Side-chain swaps in a nanobody against a methyltransferase

The target is a SAM-dependent methyltransferase from Pseudonocardiaceae: MSDLPETIPAADRRLARRFTDDLLDGCRVLATDYGYRPLQFERMVREHGGVEAARRLLRGAGTAGGFALLWEKNQLARSSEATMLRPEYEALFTADERLLARRRLEEHGFDVDAHLVQVTAEPV

The starting nanobody, numbered sequentially along its chain, is: QVQLVESGGGVVQPGRSLRLSCAASGFTIISYVMGWYRQAPGKQRELVAYITRETGDTRYADSVKGRFTISRDNSKNTMYLQMNSLKPEDTAVYYCARSSNGGNGFAYWGQGTQVTVSS

In silico complex, binder last:
């Protein structure tokens, strides 16, 4: 049986590692500054990598947990949905995945375009 | 005036069902994220379910997924929580909630309705 076409080129593997590091750094900040340690998400990232973890969250309808808590704390900018929309990560996700992430954020009142301007104008 | 009034609570045996209603006034529910919270004695208030603005996508806590269904009737400006297969651990005061005007987090709560599940 042939594998599904999920092979990531070497350059994209380095980009995927950077995406993973950004997500884990966000988890650290949430734990230290907002009193929220997203243990289940961190486990998923360790087991599957950041890209697959983000995809699983995107597909995982019906859980009110981590996304809702981020929304309640005004921290959706640290969600995997917001992170995957950053232009530098475009190659890691399909257009359909990026559209779904955008719609999910906007359904919660998050201004995606304003966020993306802020992130590119004031890199940490 | 934002007003949220819950109803439909009561005392039921395990395995039975209840349907909670949240009548909203002073705003149109489709324009906001709406949700249900519950608080059991000695515990923190926890999010049970919510429904997103406009499209009406739903999210559930793991403890109620598959048993509870959130819905809304926009013509009646009312949100519902259908609670099936109730368990003693579902015993709590249930609150409906509406998101803030800025769209981040819940900012308005009703007075609550008691749900008690006991044999």
């Amino acid at each position: 049986m042939s594998d599904l076409p999920e092979t990531i080129p070497a350059a994209d593997r380095r980009l995927a590692r950077r995406f993973t590091d950004d997500l884990l750094d966000g988890c650290r900040v949430l734990a230290t500054d907002y009193g929220y340690r997203p243990l289940q998400f961190e486990r998923m990232v360790r087991e599957h990598g950041g890209v697959e973890a983000a995809r699983r969250l995107l597909r995982g309808a019906g859980t009110a947990g981590g996304f809702a808590l981020l929304w309640e704390k005004n921290q959706l900018a640290r969600s995997s949905e917001a992170t995957m929309l950053r232009p530098e990560y475009e190659a890691l996700f399909t257009a359909d995945e990026r559209l779904l992430a955008r719609r999910r954020l906007e359904e919660h009142g998050f201004d995606v375009d304003a966020h993306l301007v802020q992130v590119t104008a004031e890199p940490v | 005036q934002v007003q949220l009034v819950e109803s439909g609570g009561g005392v039921v045996q395990p395995g039975r069902s209840l349907r909670l209603s949240c009548a909203a006034s002073g705003f149109t529910i489709i324009s906001y994220v709406m949700g249900w919270y519950r608080q059991a004695p000695g515990k923190q208030r926890e999010l049970v379910a919510y429904i997103t603005r406009e499209t009406g996508d739903t999210r559930y806590a793991d403890s109620v997924k598959g048993r509870f269904t959130i819905s809304r009737d926009n013509s009646k400006n009312t949100m519902y929580l259908q609670m099936n297969s109730l368990k003693p651990e579902d015993t709590a005061v249930y609150y409906c909630a509406r998101s803030s005007n800025g769209g981040n987090g819940f900012a308005y709560w009703g007075q609550g309705t008691q749900v008690t599940v006991s044999s």

All structures and binding effects here are computed predictions, not measurements.

Candidate 1, p.Val33Leu + p.Ser99Phe + p.Gly105Val, is a far poorer predicted binder than the starting nanobody. Originally, Val33 in CDR1 and Ser99 in CDR3 rest against target Trp71, while Gly105 grazes it. Enlarging all three may crowd that ring, but the variant cannot be placed reliably, and no swap can be singled out.

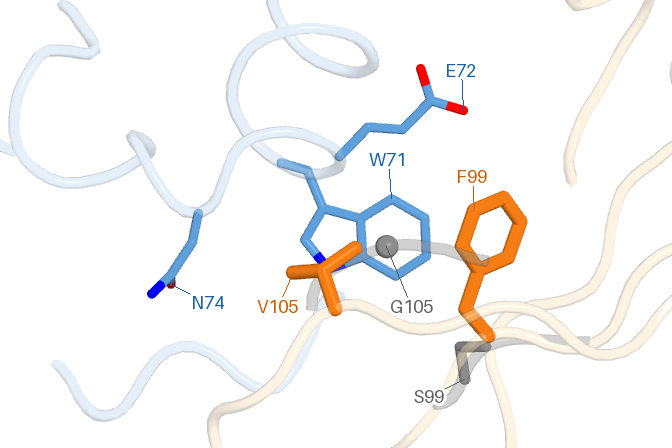
Swaps p.Gly105Val + p.Ser99Phe are overlaid on the earlier pose, with old side chains gray, new ones orange, and target Trp71, Glu72 and Asn74 blue. The close-ups each come from a single predicted structure, whose polar contacts are dashed; the text goes by what most predictions agree on, which may be fewer bonds.

Candidate 2, p.Arg53Gln in CDR2, leaves predicted affinity about unchanged. Both residues lie against target Glu107, and glutamine adds a hydrogen bond between the backbones, while nanobody Thr55 loses its packing there. The positive charge appears dispensable. The start remains the running best.

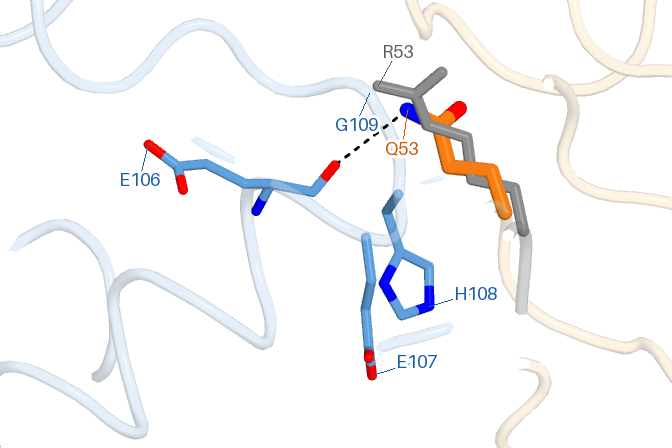
Swap p.Arg53Gln is shown beside target Glu106, Glu107 and His108.

Candidate 3, p.Tyr50Ser + p.Gly103Trp + p.Gly105Trp, is expected to reduce affinity sharply. Tyr50 in CDR2 had touched target Ala68 and hydrogen-bonded to target His108, and the Gly103 backbone had bonded to target Trp71. No dependable complex emerges; losing the tyrosine ring or burdening CDR3 with tryptophans could each be responsible.

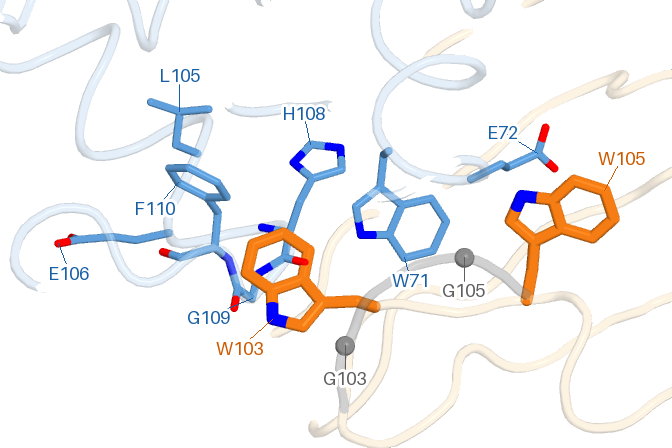
Swaps p.Gly103Trp + p.Gly105Trp are overlaid on the earlier pose near target Trp71 and His108.

Candidate 4, p.Arg53Gln + p.Phe106Pro, is a better predicted binder and becomes the running best. Proline keeps phenylalanine's contact with target Trp71. Elsewhere, nanobody Tyr37 settles against target Glu72, Lys65 hydrogen-bonds to target Thr63, and Gly103 gains a backbone bond with target Gly109. Since glutamine alone is neutral, proline probably makes the difference, perhaps by stiffening CDR3.

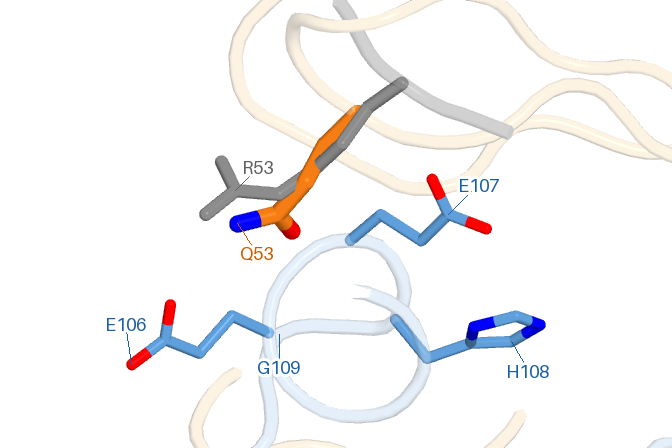
Swap p.Arg53Gln appears with target Glu107, His108 and Gly109.

Candidate 5, p.Arg59Trp in CDR2, is expected to enhance affinity and is carried forward. Arginine had a salt bridge to target Glu107 but sat near the like charge of target Arg104. Tryptophan instead lies against target Gly65 and Ala68, and nanobody Leu47 and Tyr50 now reach target Trp71. Nonpolar contact and relief from repulsion plausibly outweigh losing the salt bridge and neighboring hydrogen bonds to target Thr63 and Ala64.

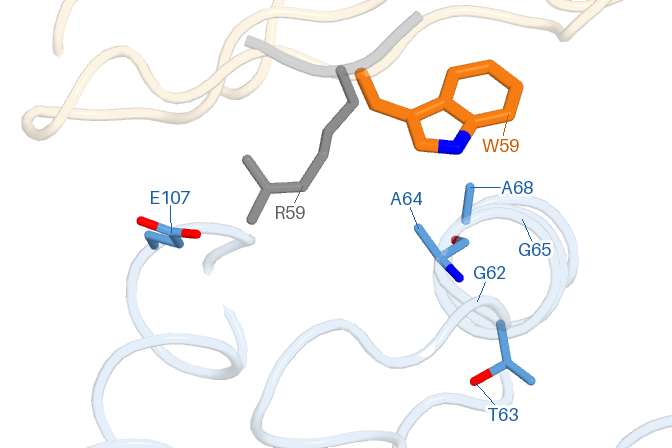
Swap p.Arg59Trp is shown with target Gly65, Ala68 and Glu107.

Candidate 6, p.Tyr50Val, gives a much poorer predicted binder. Tyrosine spans target Ala68, Trp71 and His108, hydrogen-bonding to the histidine; valine keeps only the Trp71 contact. Nanobody Tyr37 also loses its hydrogen bond to target Glu72. A short nonpolar side chain apparently cannot serve this partly polar site.

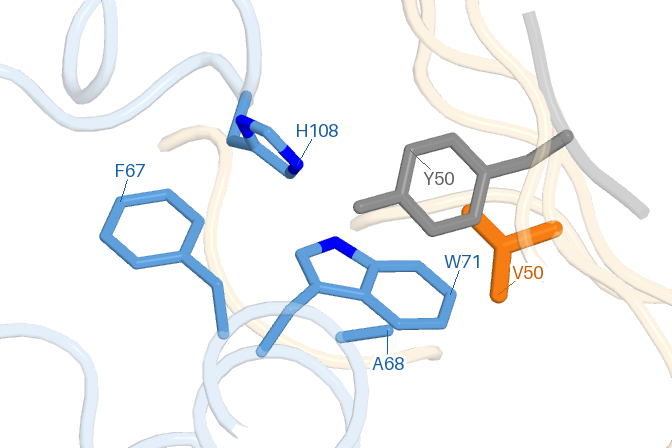
Swap p.Tyr50Val appears among target Ala68, Trp71 and His108.

Candidate 7, p.Thr52Ser in CDR2, is expected to reduce affinity. Threonine touches target Glu107 and His108, whereas serine reaches only Glu107. The missing methyl group probably fills useful space, and a new hydrogen bond from nanobody Gln53 to target Gly109 does not compensate.

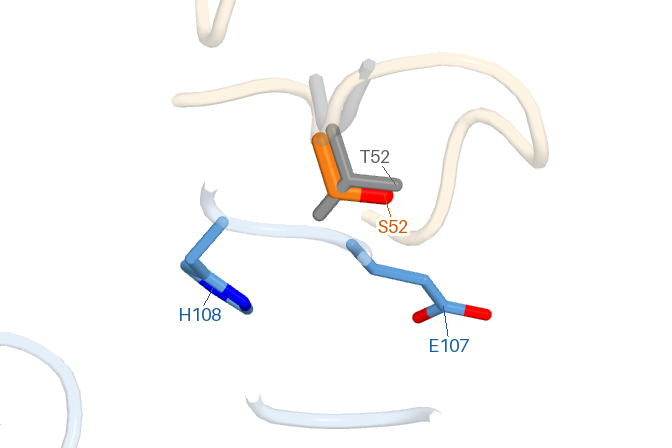
Swap p.Thr52Ser is shown beside target Glu107 and His108.

Candidate 8, p.Val33Glu + p.Gln53Lys + p.Thr55Tyr, is a far poorer predicted binder. In the running best, Val33 meets target Trp71 and His108, while Gln53 and Thr55 hydrogen-bond to target Glu107. Burying a charge against the rings or disturbing those bonds could be costly, though the variant has no trustworthy placement to confirm either.

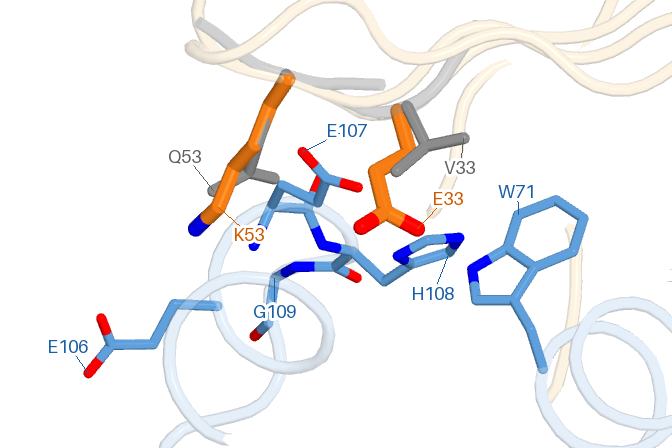
Swaps p.Gln53Lys + p.Val33Glu are overlaid on the earlier pose near target Trp71 and Glu107.

With candidate 9, p.Tyr50Phe + p.Thr52Gln + p.Gly103Phe, expected affinity falls steeply. The swaps remove the hydroxyl that bonds to target His108, lengthen a side chain beside target Glu107, and add a ring where the backbone meets target Gly109. The binding arrangement becomes uncertain, and these effects cannot be separated.

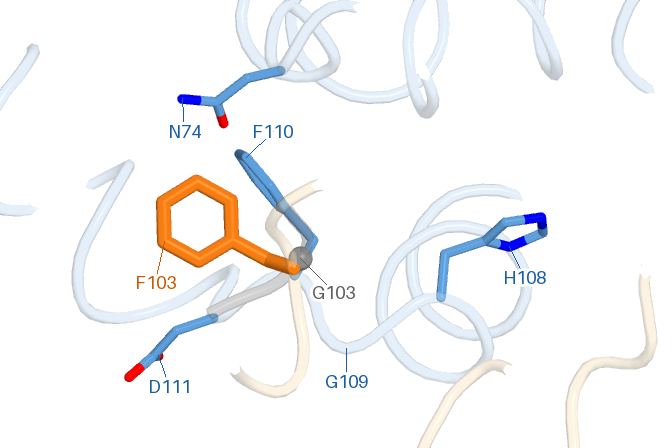
Swap p.Gly103Phe is overlaid on the earlier pose near target Asn74 and Gly109.

Candidate 10, p.Val33Asn + p.Thr52Lys + p.Asn104Ile, is a much poorer predicted binder. Val33 and Thr52 had both touched target His108, and Asn104 in CDR3 had a hydrogen bond to target Asn74 that isoleucine's side chain cannot make. Mismatched polarity and size are plausible causes, but no reliable complex is obtained.

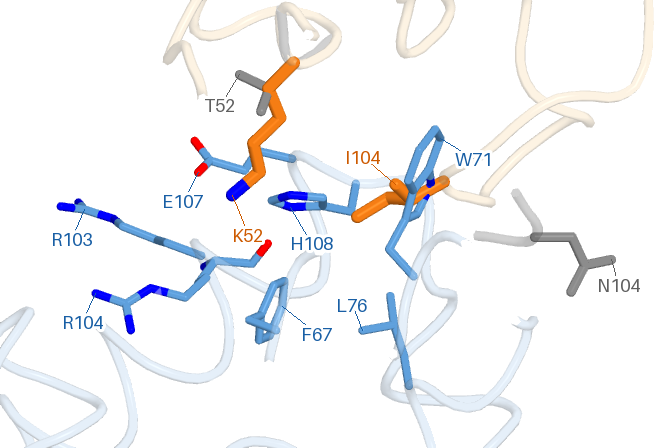
Swaps p.Asn104Ile + p.Thr52Lys are overlaid on the earlier pose near target Trp71, Leu76 and Glu107.

Candidate 11, p.Tyr50Phe alone, is expected to reduce affinity greatly. The ring still meets target Ala68, Trp71 and His108, but the hydrogen bond to His108 disappears, as does that from nanobody Tyr37 to target Glu72. Valine loses the same bonds, suggesting that this position needs the hydroxyl and that a ring alone is insufficient.

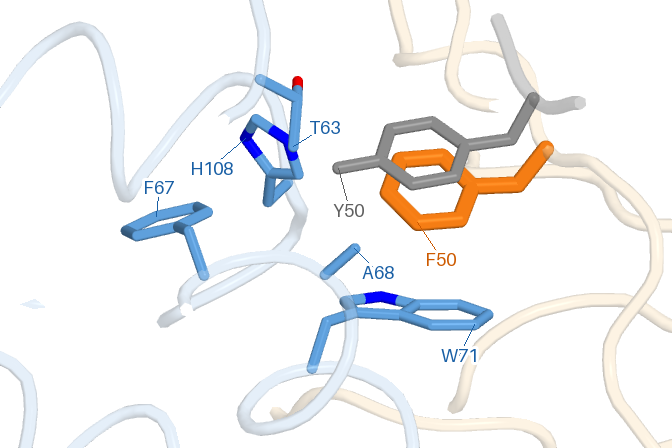
Swap p.Tyr50Phe appears among target Ala68, Trp71 and His108.

Candidate 12, p.Gly105Leu, yields a far poorer predicted binder. In the running best, the glycine backbone hydrogen-bonds to the backbone of target Trp71. The leucine variant finds no convincing placement, perhaps because a side chain obstructs this close approach or restricts the loop's shape.

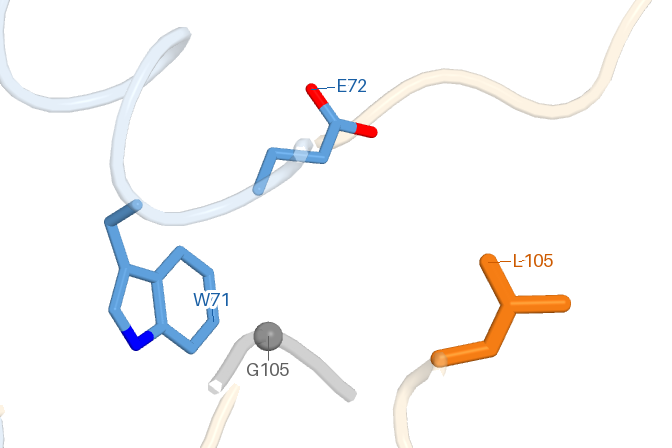
Swap p.Gly105Leu is overlaid on the earlier pose near target Trp71 and Glu72.

Candidate 13, p.Gly105Lys, is expected to reduce affinity, though less severely than leucine. Lysine makes no lasting target contact, and the backbone bond with target Trp71 is lost, along with hydrogen bonds from nanobody Tyr37 and Gly103. Its flexible chain may be easier to accommodate than branched leucine, yet both results favor glycine.

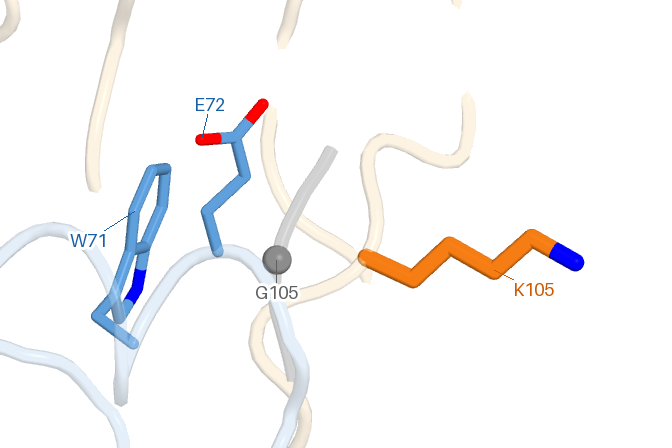
Swap p.Gly105Lys is shown with target Trp71 and Glu72.

Candidate 14, p.Ser99Trp + p.Asn104Ile, is a much poorer predicted binder. Ser99 only brushes target Trp71 in the running best, while Asn104 bonds to target Asn74. The variant's position is unresolved, so crowding by tryptophan and loss of asparagine's amide both remain possible explanations.

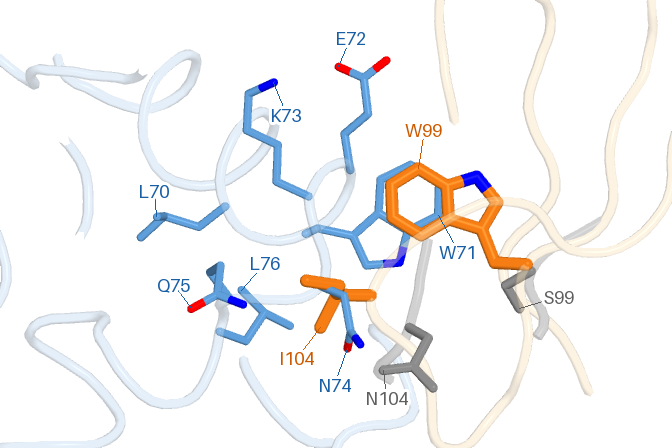
Swaps p.Asn104Ile + p.Ser99Trp are overlaid on the earlier pose near target Trp71 and Asn74.

Candidate 15, p.Asp57Thr + p.Ser99Gly + p.Gly102Pro, is expected to enhance affinity and becomes the running best. Asp57 in CDR2 had placed a negative charge beside target Glu107; threonine offers a hydrogen bond instead. Nanobody Thr52 also gains a bond to that glutamate, and Asn104 adds contacts with target Trp71 and the Asn74 backbone. Positions 99 and 102 still only skim the target. Removing repulsion is an attractive explanation, but reshaping CDR3 may contribute too.

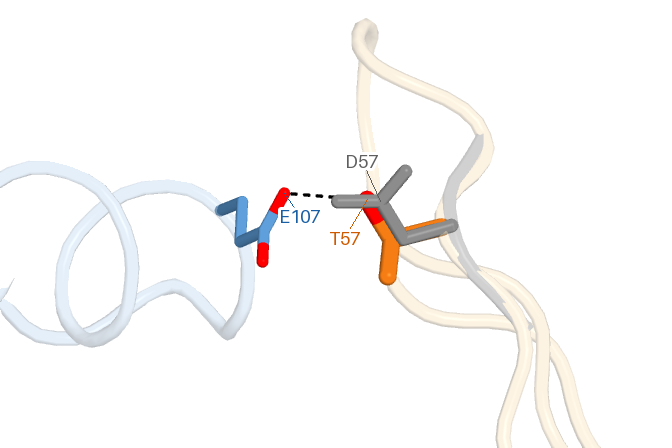
Swap p.Asp57Thr is shown beside target Glu107.

Candidate 16, p.Gln53Ser + p.Gly103Asp, is a far poorer predicted binder. Gln53 had bonded to the backbones of target Glu106 and Glu107, and Gly103 to that of target Gly109. Serine may be too short, and aspartate adds bulk and charge near an acidic stretch. Without a dependable complex, neither explanation is established.

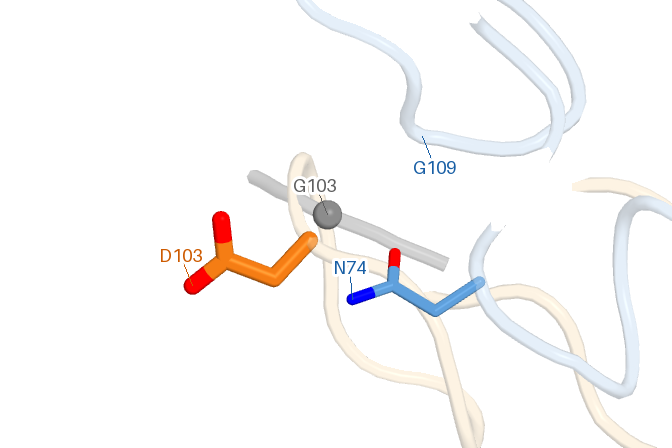
Swap p.Gly103Asp is overlaid on the earlier pose near target Asn74 and Gly109.

The overall best is candidate 15, a far better predicted binder than the start, with a confidently modelled interface. It carries p.Arg53Gln + p.Asp57Thr + p.Arg59Trp + p.Ser99Gly + p.Gly102Pro + p.Phe106Pro.

Its sequence is: QVQLVESGGGVVQPGRSLRLSCAASGFTIISYVMGWYRQAPGKQRELVAYITQETGTTWYADSVKGRFTISRDNSKNTMYLQMNSLKPEDTAVYYCARGSNPGNGPAYWGQGTQVTVSS

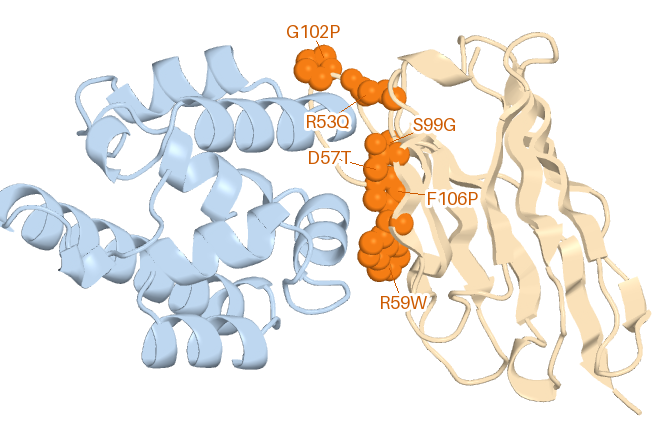
The whole final complex shows the target in pale blue and the nanobody in pale orange, with side chains that differ from the start as orange spheres.

The predictions favor a binder that surrounds target Trp71 with nonpolar surfaces from Val33, Leu47, Tyr50 and Pro106, and covers target Ala68 with Trp59. Hydroxyl groups complete this patch, with Tyr50 bonding to target His108 and framework Tyr37 to target Glu72. Around target Glu107, they favor neutral hydrogen-bonding residues: Gln53 and threonines at 52, 55 and 57. In CDR3, they favor glycines at 103 and 105, whose backbones meet the target's, and Asn104 against target Asn74.

The clearest things to avoid are removing the Tyr50 hydroxyl, trimming Thr52 and putting a large side chain at 105. Evidence from combined swaps alone also cautions against bulk at 99 or 103, polar residues at 33, isoleucine at 104 and a negative charge at 57.